Self-test: a nanobody against the toxin VapC

The target is Ribonuclease VapC, a bacterial protein; the sequence shown may be only one domain of it. VapC proteins are the toxin halves of toxin-antitoxin pairs.
Target sequence: MIYLDTSVALAHLLAEDRMPPEALWRESLTSSRLLEYEIWTRIHARRLARSHGDEVRALLARVALVELAPPVLARALEPFPRPVRTLDALHLAAIEFLRGRGQRVELASYDERLIAAARDLRIPLRDL

The binder is a nanobody, a single antibody domain that reaches its target mainly through three loops, CDR1, CDR2 and CDR3.
Starting binder sequence: EVQLVESGGGLVQAGGSLRLSCVASGITVGSSNLAWYRQPPGNERDWVATILSSGTNYADSVKGRFTVSRDNAKNTLYLQMNSLEPEDTATYYCWDLKYDIWGQGTLVTVSS

In silico complex, binder last:
């Protein structure tokens, strides 16, 4: 399955220069509740809820969201091989939770800091 | 309270077929992200298959032989296992991604 980072979701929703491949949307998609939070925070900050709200809801409905529950939060409190931002730690912890359950997870992201931290954890990356 | 209850395990000869059931309560199977795992005797729990809203994925060892399906009317997840091999002998568990909840398991024994 493909863990979807907010940078990829927003690139799609906002038609940014870095459009993700259409084939990505036919994959088995997962993420965490953090994706929902980050998307809506950005949409509201740019006053796009009326114009983009239905598309956001449709995208989130296609993604299996991991809850930010104690197993995930506990991992986010432990050290990473490099300094990570708070929100990146939550994404990495959700990925590691899924991998700890034996799921085969690849990260889809445009965020260079998240990518570097994922590499240090030996999380496979999806080419975009 | 979310509960998952597996059934349909038993003894089957190699080359045979078996269908496992996972009956859910506290969640709706038709809109849930669910998986099957198995634990061979004396070994760790291995992933078998995952059914998401966006698609279904199988472990390489079962691809083409096992099929996951939903029966929304019975709120049940199925694992159809065909061309069974002795290596498929395990306790089979269903798992809910959202709540991280496991069933109690059902034992499948494949005899040569």
């Amino acid at each position: 399955m493909i863990y979807l980072d907010t940078s990829v979701a927003l690139a799609h929703l906002l038609a940014e220069d870095r459009m993700p491949p259409e084939a990505l949307w036919r994959e088995s998609l997962t993420s965490s509740r953090l994706l929902e939070y980050e998307i809506w925070t950005r949409i509201h900050a740019r006053r796009l809820a009326r114009s983009h709200g239905d598309e956001v809801r449709a995208l989130l409905a296609r993604v299996a969201l991991v809850e930010l529950a104690p197993p995930v939060l506990a991992r986010a409190l432990e050290p990473f091989p490099r300094p990570v931002r708070t929100l990146d730690a939550l994404h990495l912890a959700a990925i590691e939770f899924l991998r700890g359950r034996g799921q085969r997870v690849e990260l889809a992201s445009y965020d260079e800091r998240l990518i570097a931290a994922a590499r240090d954890l030996r999380i496979p990356l999806r080419d975009l | 309270e979310v509960q998952l209850v597996e059934s349909g395990g038993g003894l089957v000869q190699a080359g045979g077929s078996l269908r496992l059931s996972c009956v859910a309560s506290g969640i709706t199977v038709g809109s849930s992200n669910l998986a099957w795992y198995r634990q061979p005797p004396g070994n760790e729990r291995d992933w078998v298959a995952t059914i998401l809203s966006s698609g279904t994925n199988y472990a390489d060892s079962v691809k083409g032989r096992f099929t996951v399906s939903r029966d929304n009317a019975k709120n049940t997840l199925y694992l159809q296992m065909n061309s069974l091999e002795p290596e498929d002998t395990a306790t089979y568990y269903c798992w809910d991604l959202k709540y991280d909840i496991w069933g109690q398991g059902t034992l499948v024994t494949v005899s040569s």

Numbering runs straight along each chain. The site on the target mixes greasy and charged surface. M1, A64, V66, F97 and L98 offer nonpolar contact, R33, R101 and R104 carry positive charge, and E67 carries negative charge. In the starting model, binder W95 and D100 (CDR3) meet target F97 and R101, L52 (CDR2) lies against M1, S28 and A64, and framework D60 pairs with R104.

Nothing here was tested at the bench: the structures and the outcomes are both computed by a prediction model. Each step edits the template, meaning the design with the strongest predicted binding so far. An edited design replaces the template only if it is predicted to bind better.

Q: In the starting template, two CDR3 residues change together. Will L97I/D100E let the binder engage the target more strongly, by prediction?

A: No, far less strongly, the model predicts, so the template stays. Before the edits, L97 touches target V66 and L98, while D100 contacts F97 and forms a salt bridge with R101. Afterwards the model finds no placement it trusts. Both edits are mild, since I97 is still greasy and E100 still acidic, and the contacts don't show which one does the harm.

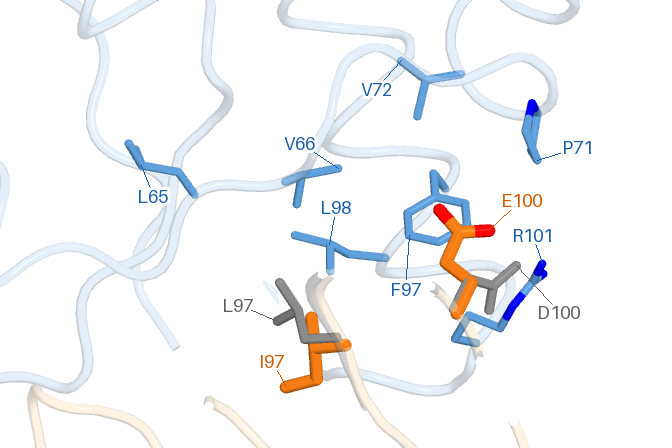
Binder edits L97I and D100E, laid onto the earlier design's pose, near target V66, F97, L98 and R101, with old side chains gray, new ones orange and the target's blue. In every panel, a dashed line is a polar contact in that particular model; only those that persist from model to model count as bonds in the text.

Q: Does L52F/S53G/G55I/D100N, three edits in CDR2 and one in CDR3, improve predicted complementarity at the interface with the target?

A: No, predicted binding worsens greatly, and the template is kept. L52 had rested on M1, S28 and A64, S53 and G55 had made only faint contact, and D100 had paired with R101. No reliable pose remains. One likely factor is that N100 has no charge with which to keep the salt bridge to R101, but four edits moved at once.

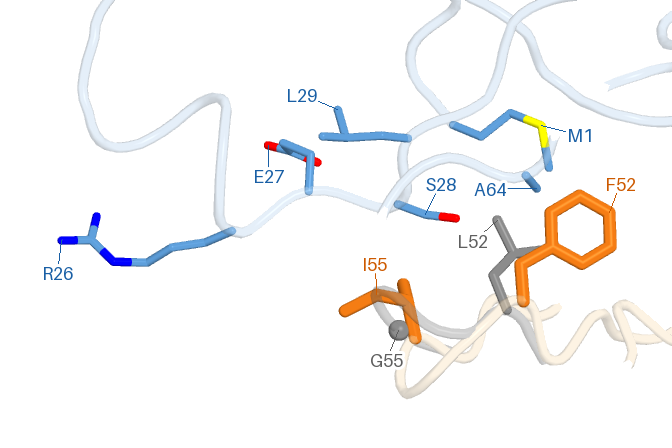
Binder edits L52F and G55I near target M1, E27, S28, L29 and A64.

Q: Is predicted binding better after L52M/L97F, one edit in CDR2 and one in CDR3, or not?

A: Not. It's predicted to be worse, so the template is unchanged. M52 keeps A64 but loses M1 and S28. F97 gives up V66, keeps L98 and adds M1 and A64. Elsewhere, binder W47 loses its contact with R104, and S54 loses its hydrogen bond to the backbone of L29. The larger F97 perhaps shifts its neighbors, though M52 could be responsible too.

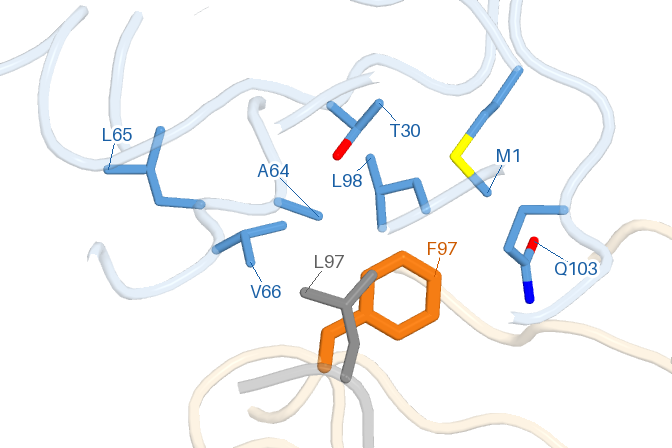
Binder edit L97F near target M1, A64, L65, V66 and L98.

Q: True or false: the N33L/G55I variant, edited in CDR1 and CDR2, is predicted to bind the target less tightly than the template does.

A: False; it is predicted to bind more tightly, and both edits are carried forward. N33 touched only A64, whereas L33 reaches M1 as well. G55 had hardly any contact, and I55 now lies against E27 and S28. This comes despite losing the S54 hydrogen bond to L29's backbone and the K98 contact with E67. A greasy side chain probably suits M1 and A64 better than a polar one, but the two edits share the credit.

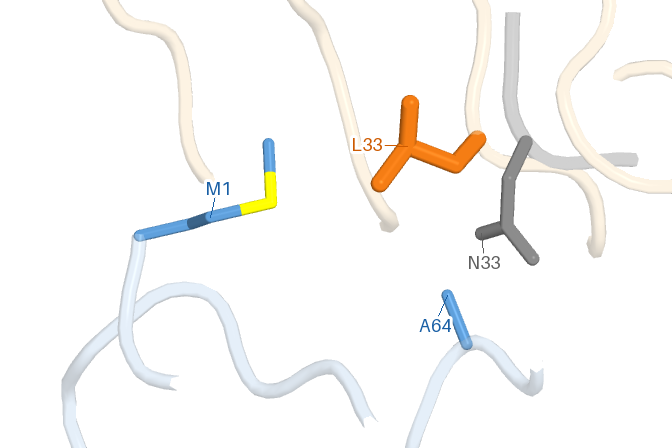
Binder edit N33L near target M1 and A64.

Q: The template now has L33 and I55. Will L52F, a single edit in CDR2, let the binder engage the target more strongly, by prediction?

A: Yes, more strongly, according to the model, and F52 joins the template. L52 had touched S28 and A64. F52 keeps A64, leaves S28 and gains R62 and V63. K98 recovers its contact with E67, while L33 loses M1, W47 loses R104 and L97 loses L98. The broader aromatic ring presumably covers more of the 62-64 stretch. L52F also appeared in the failed four-edit step, and this result suggests that the trouble there lay elsewhere.

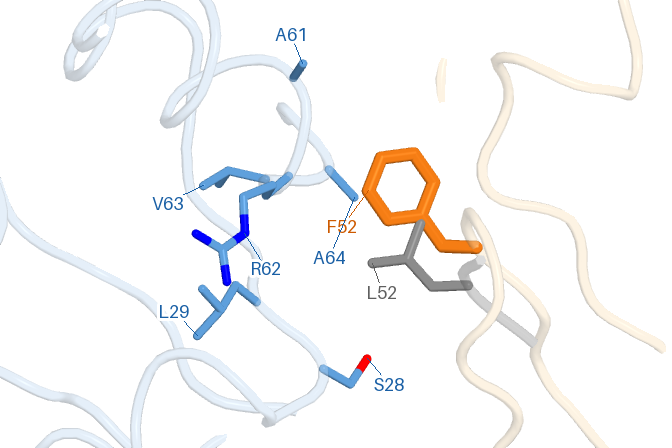
Binder edit L52F near target S28, R62, V63 and A64.

Q: Does F52W/D100R, in CDR2 and CDR3, improve predicted complementarity at the interface with the target?

A: No, predicted binding worsens greatly, and the template stays. F52 had lain on R62, V63 and A64, and D100 had held R101 by a salt bridge. Neither residue can be placed with confidence now. R100 would set positive charge beside positive R101, a probable source of repulsion. Whether W52 would be tolerated by itself is left open.

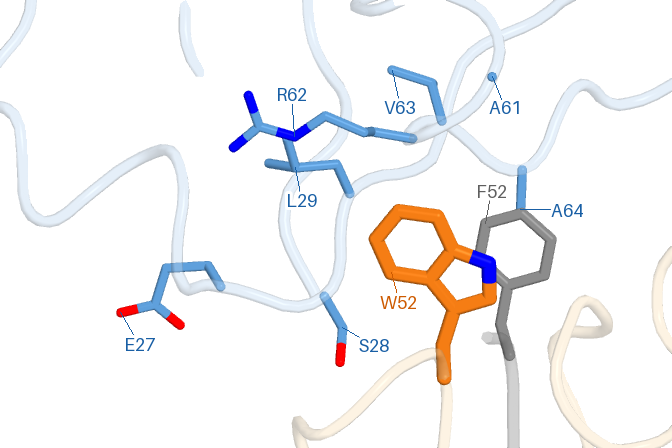
Binder edit F52W near target R62, V63 and A64.

Q: Is predicted binding better after S53E/N57D/L97A/K98R, two edits in CDR2 and two in CDR3, or not?

A: Better, yes, by prediction, and all four edits enter the template. D57 forms a salt bridge with R104, where N57 had only grazed S28. R98 keeps the E67 contact and adds a salt bridge and a backbone-to-backbone hydrogen bond, though it still sits near like-charged R33. E53 makes only light contact with A61 and R62. A97 gives up the firm contacts L97 had with A64 and V66. The new charge pairs plausibly help, but nothing here separates the four.

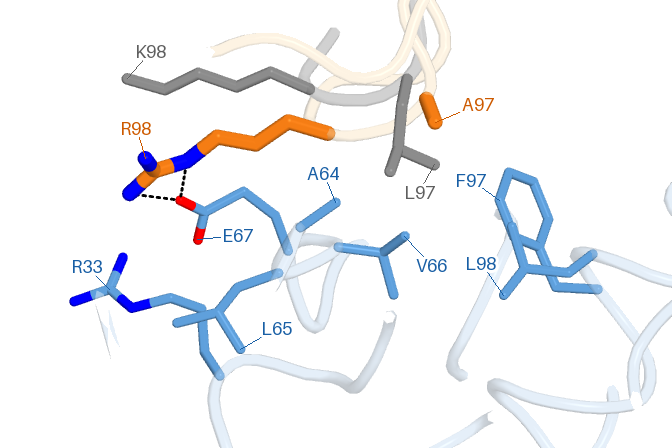
Binder edits K98R and L97A near target R33, V66, E67, F97 and L98.

Q: True or false: the T50I/F52L/A97E/Y99S variant, with two edits in CDR2 and two in CDR3, is predicted to bind the target less tightly than the template does.

A: True, it is predicted to bind far less tightly, and the template holds. T50 had a hydrogen bond to Q103, F52 covered R62, V63 and A64, and Y99 rested on E67. A97 barely met V66 and F97. The variant yields no dependable pose. I50 cannot make a side-chain hydrogen bond to Q103, and E97 would bring charge to a greasy spot; either may contribute.

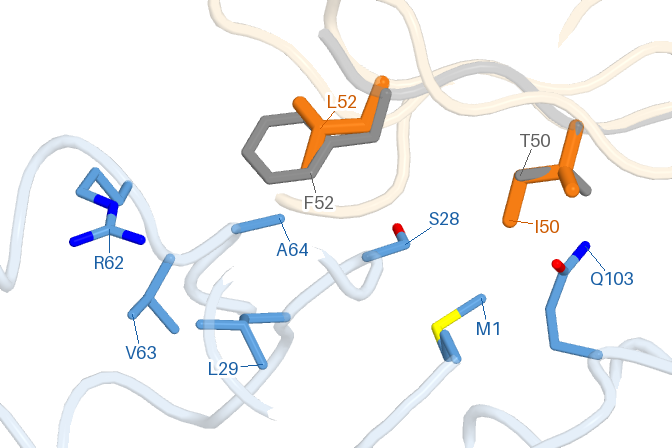
Binder edits F52L and T50I, laid onto the earlier design's pose, near target S28, R62, V63, A64 and Q103.

Q: Will A59R, a single edit in CDR2, let the binder engage the target more strongly, by prediction?

A: No, about as strongly, the model predicts, so the template keeps A59. Both A59 and R59 only skim R104. With so little contact before or after, a neutral result is unsurprising, and the added positive charge shows no clear penalty.

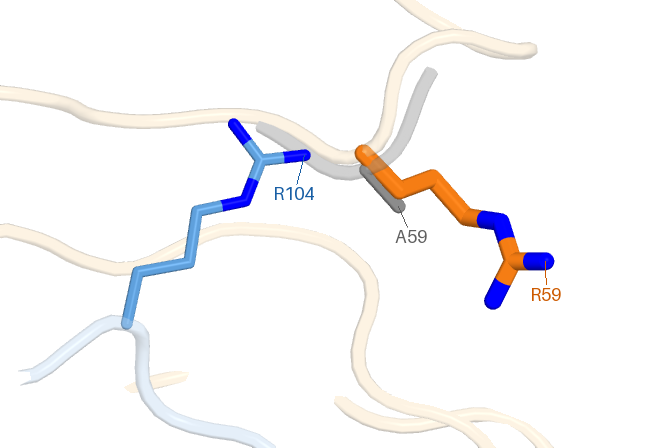
Binder edit A59R near target R104.

Q: Does A59F/W95F/Y99G/D100F, one edit in CDR2 and three in CDR3, improve predicted complementarity at the interface with the target?

A: No, predicted binding worsens greatly, and the template remains. W95 had touched F97, R101 and Q103, Y99 had lain on E67, and D100 had met P71 and F97 while pairing with R101. All of that loses its confident placement. F100 lacks the charge for the R101 salt bridge, a likely part of the loss. Whether F95 could stand in for W95 can't be told from this mixture.

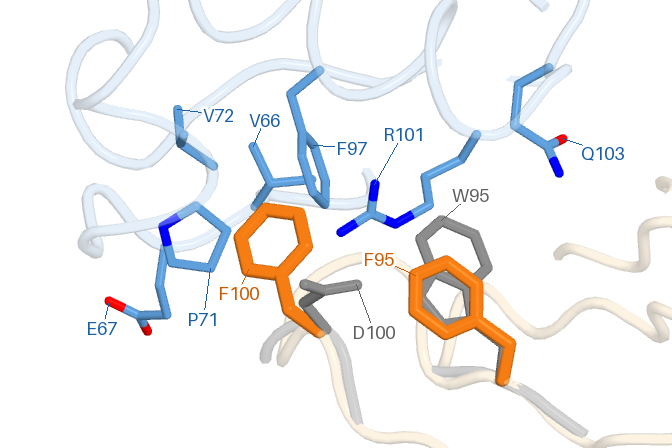
Binder edits D100F and W95F, laid onto the earlier design's pose, near target P71, F97, R101 and Q103.

Q: Is predicted binding better after F52L/E53V/D57N/A97I, three edits in CDR2 and one in CDR3, or not?

A: Not. It's predicted to be much worse, and the template stays. This time a pose survives to be read. L52 trades R62 and V63 for S28 and L29, V53 has no steady contact, and I97 gains V66 and L98. N57 loses the salt bridge to R104, and D60 loses its own. The missing charge pairs at R104 probably matter more than the greasy contact gained at I97.

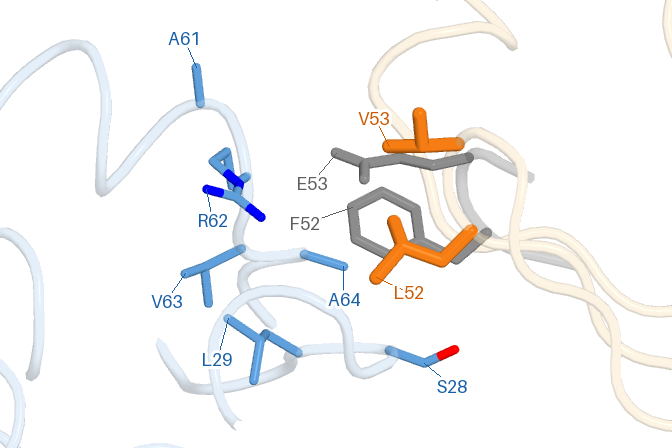
Binder edits F52L and E53V near target S28, L29, A61, R62, V63 and A64.

Q: True or false: the A97V variant, a single edit in CDR3, is predicted to bind the target less tightly than the template does.

A: True, it is predicted to bind less tightly, so A97 is kept. A97 only brushes V66 and F97. V97 brushes A64 and L98 too, but none of these contacts is firm, and D100 loses its touch on P71. The extra bulk may disturb the loop slightly, though the contacts alone don't settle it.

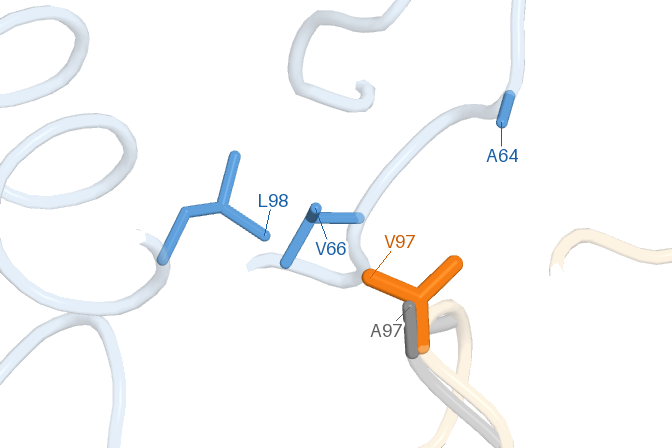
Binder edit A97V near target A64, V66 and L98.

Q: Will A35I/T50W/A59D/R98I, spread over CDR1, CDR2 and CDR3, let the binder engage the target more strongly, by prediction?

A: No, far less strongly, in the model's estimate, and the template is unchanged. T50 had bonded to Q103 and R98 had paired with E67, while A35 and A59 were marginal. No trustworthy pose is left. I98 cannot form a salt bridge with E67, one plausible cost among four edits.

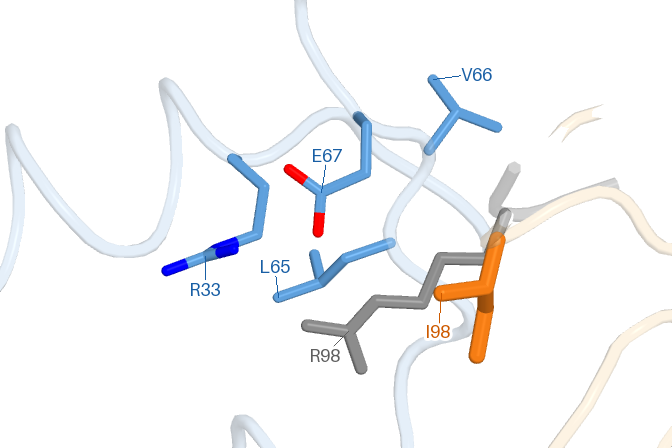
Binder edit R98I, laid onto the earlier design's pose, near target R33, L65, V66 and E67.

Q: Does D57G/Y58R, a neighboring pair in CDR2, improve predicted complementarity at the interface with the target?

A: No, predicted binding worsens greatly, and the template stays. D57 had a salt bridge with R104, and Y58 a hydrogen bond to R104 through its own backbone. G57 and R58 keep no steady contact with the target. The pair swaps a negative charge for a positive one close to R104, which likely weakens the hold there.

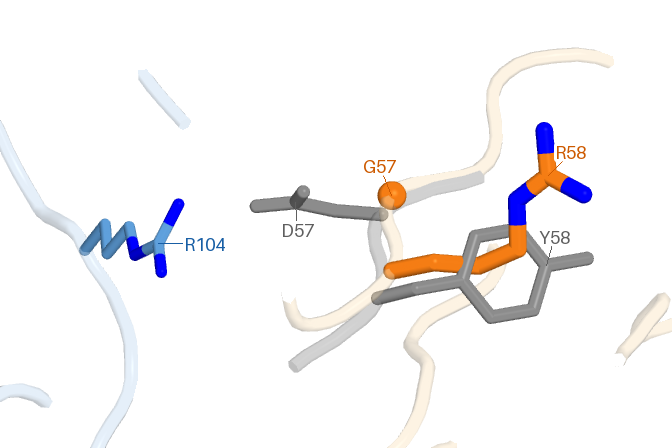
Binder edits D57G and Y58R near target R104.

Q: Is predicted binding better after D100T, a single edit in CDR3, or not?

A: Not. It's predicted to be much worse, and D100 is kept. D100 touches P71 and F97 and forms the salt bridge with R101. With T100 the model can't settle on a pose. T100 is polar but uncharged, so losing the pairing with R101 is the likely reason, and here no other edit shares the blame.

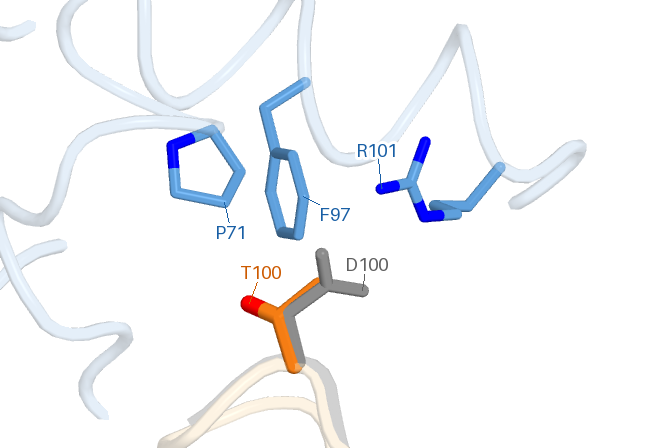
Binder edit D100T, laid onto the earlier design's pose, near target P71, F97 and R101.

Q: True or false: the A35F/E53S/Y58V/A97I variant, with edits in all three CDRs, is predicted to bind the target less tightly than the template does.

A: True, it is predicted to bind far less tightly, and the template holds. A35 had barely met Q103, E53 had barely met A61 and R62, and A97 had skimmed V66 and F97. Y58's backbone had bonded to R104. The pose is no longer reliable. Bulk at 35 and 97 may be to blame, but the contacts can't confirm it.

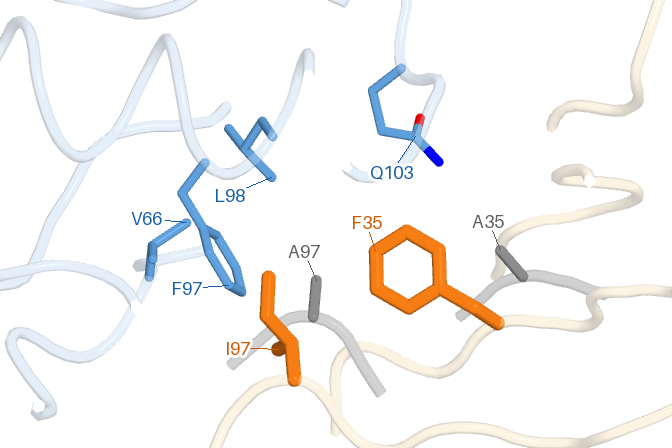
Binder edits A97I and A35F near target V66, F97, L98 and Q103.

Q: Will A35Q/W95E, in CDR1 and CDR3, let the binder engage the target more strongly, by prediction?

A: No, far less strongly, the model predicts, so the template stays. W95 had covered F97, R101 and Q103, while A35 had only a faint touch on Q103. Neither new residue can be placed with confidence. E95 could in principle attract R101, but it gives up the broad aromatic surface that met F97, probably the greater loss.

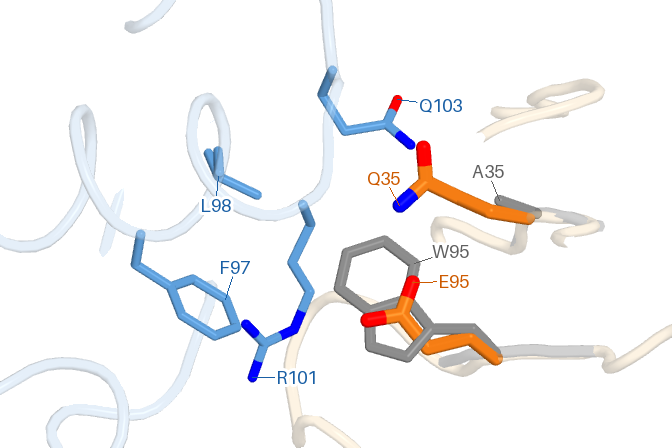
Binder edits W95E and A35Q, laid onto the earlier design's pose, near target F97, R101 and Q103.

Q: Does Y99R/D100I, a neighboring pair in CDR3, improve predicted complementarity at the interface with the target?

A: No, predicted binding worsens greatly, and the template remains. Y99 had rested on E67, and D100 had paired with R101. The model offers no firm pose in return. R99 might have suited acidic E67, but I100 has no charge for R101, which likely outweighs it.

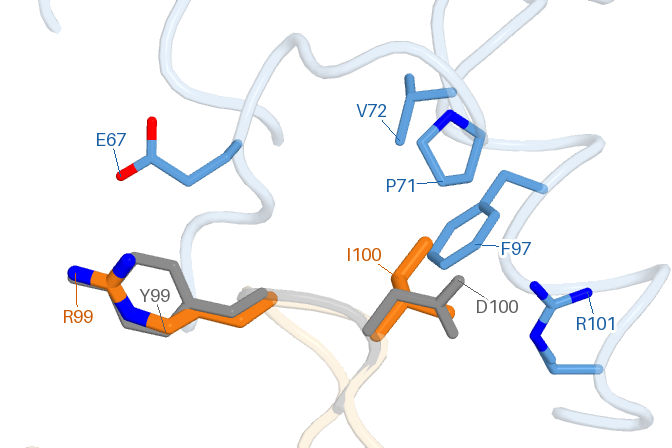
Binder edits D100I and Y99R, laid onto the earlier design's pose, near target E67, P71, F97 and R101.

Q: Is predicted binding better after W95E, this time the only edit, or not?

A: Not. It's predicted to be much worse, and W95 is kept. The contacts with F97, R101 and Q103 lose their confident placement again, now with A35 untouched. Exchanging a large aromatic for a smaller charged side chain is therefore enough to cause the predicted loss.

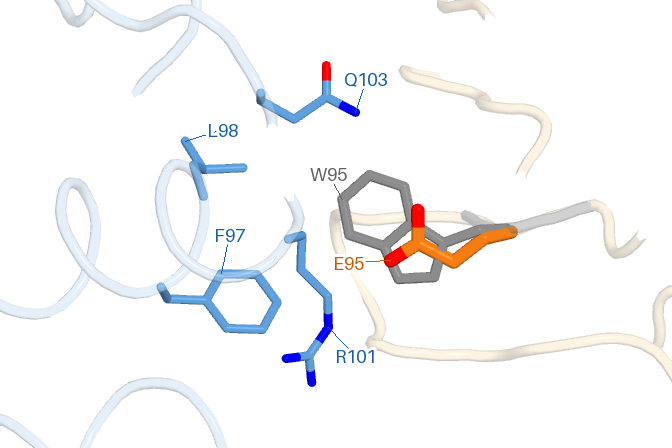
Binder edit W95E, laid onto the earlier design's pose, near target F97, R101 and Q103.

The best design overall is the template that took in S53E/N57D/L97A/K98R, on top of N33L/G55I and L52F. It is predicted to bind far better than the start, and its modelled interface is confident.
Final binder sequence: EVQLVESGGGLVQAGGSLRLSCVASGITVGSSLLAWYRQPPGNERDWVATIFESITDYADSVKGRFTVSRDNAKNTLYLQMNSLEPEDTATYYCWDARYDIWGQGTLVTVSS

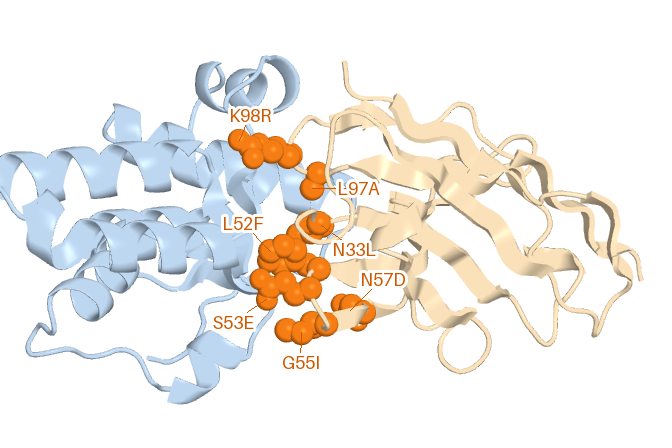
The whole final complex, with the target pale blue, the binder pale orange and the side chains that differ from the start as orange spheres.

What does this target want from a binder? The predictions favor anchoring CDR3 with a large aromatic and an acid. W95 covers F97, R101 and Q103, and W95E alone is heavily penalized; W95F was tried only in company. D100 pairs with R101, and every step that replaced it fared far worse, including D100T alone. Even glutamate failed there, though alongside L97I.

In CDR2, phenylalanine at 52 is favored over leucine, lying on R62, V63 and A64. Methionine and tryptophan were tested there only with other edits. Negative charge facing R104 also looks useful: D57 came in with a favorable group, and both steps that removed it did much worse, though never alone. Leucine at 33 and isoleucine at 55 add greasy contact near M1, A64 and S28, but they arrived together.

Position 97 seems to want a small side chain in this design: valine alone is worse, and larger or charged replacements failed in mixed steps. At 98, a positive residue can pair with E67 despite nearby R33. Position 59 accepts arginine without gain.

The things to avoid, then, are losing the acid opposite R101, replacing W95 with a charged residue, and adding bulk at 97. Y37, W47 and D60 also touch the target but were never edited, so their importance is untested even in the model.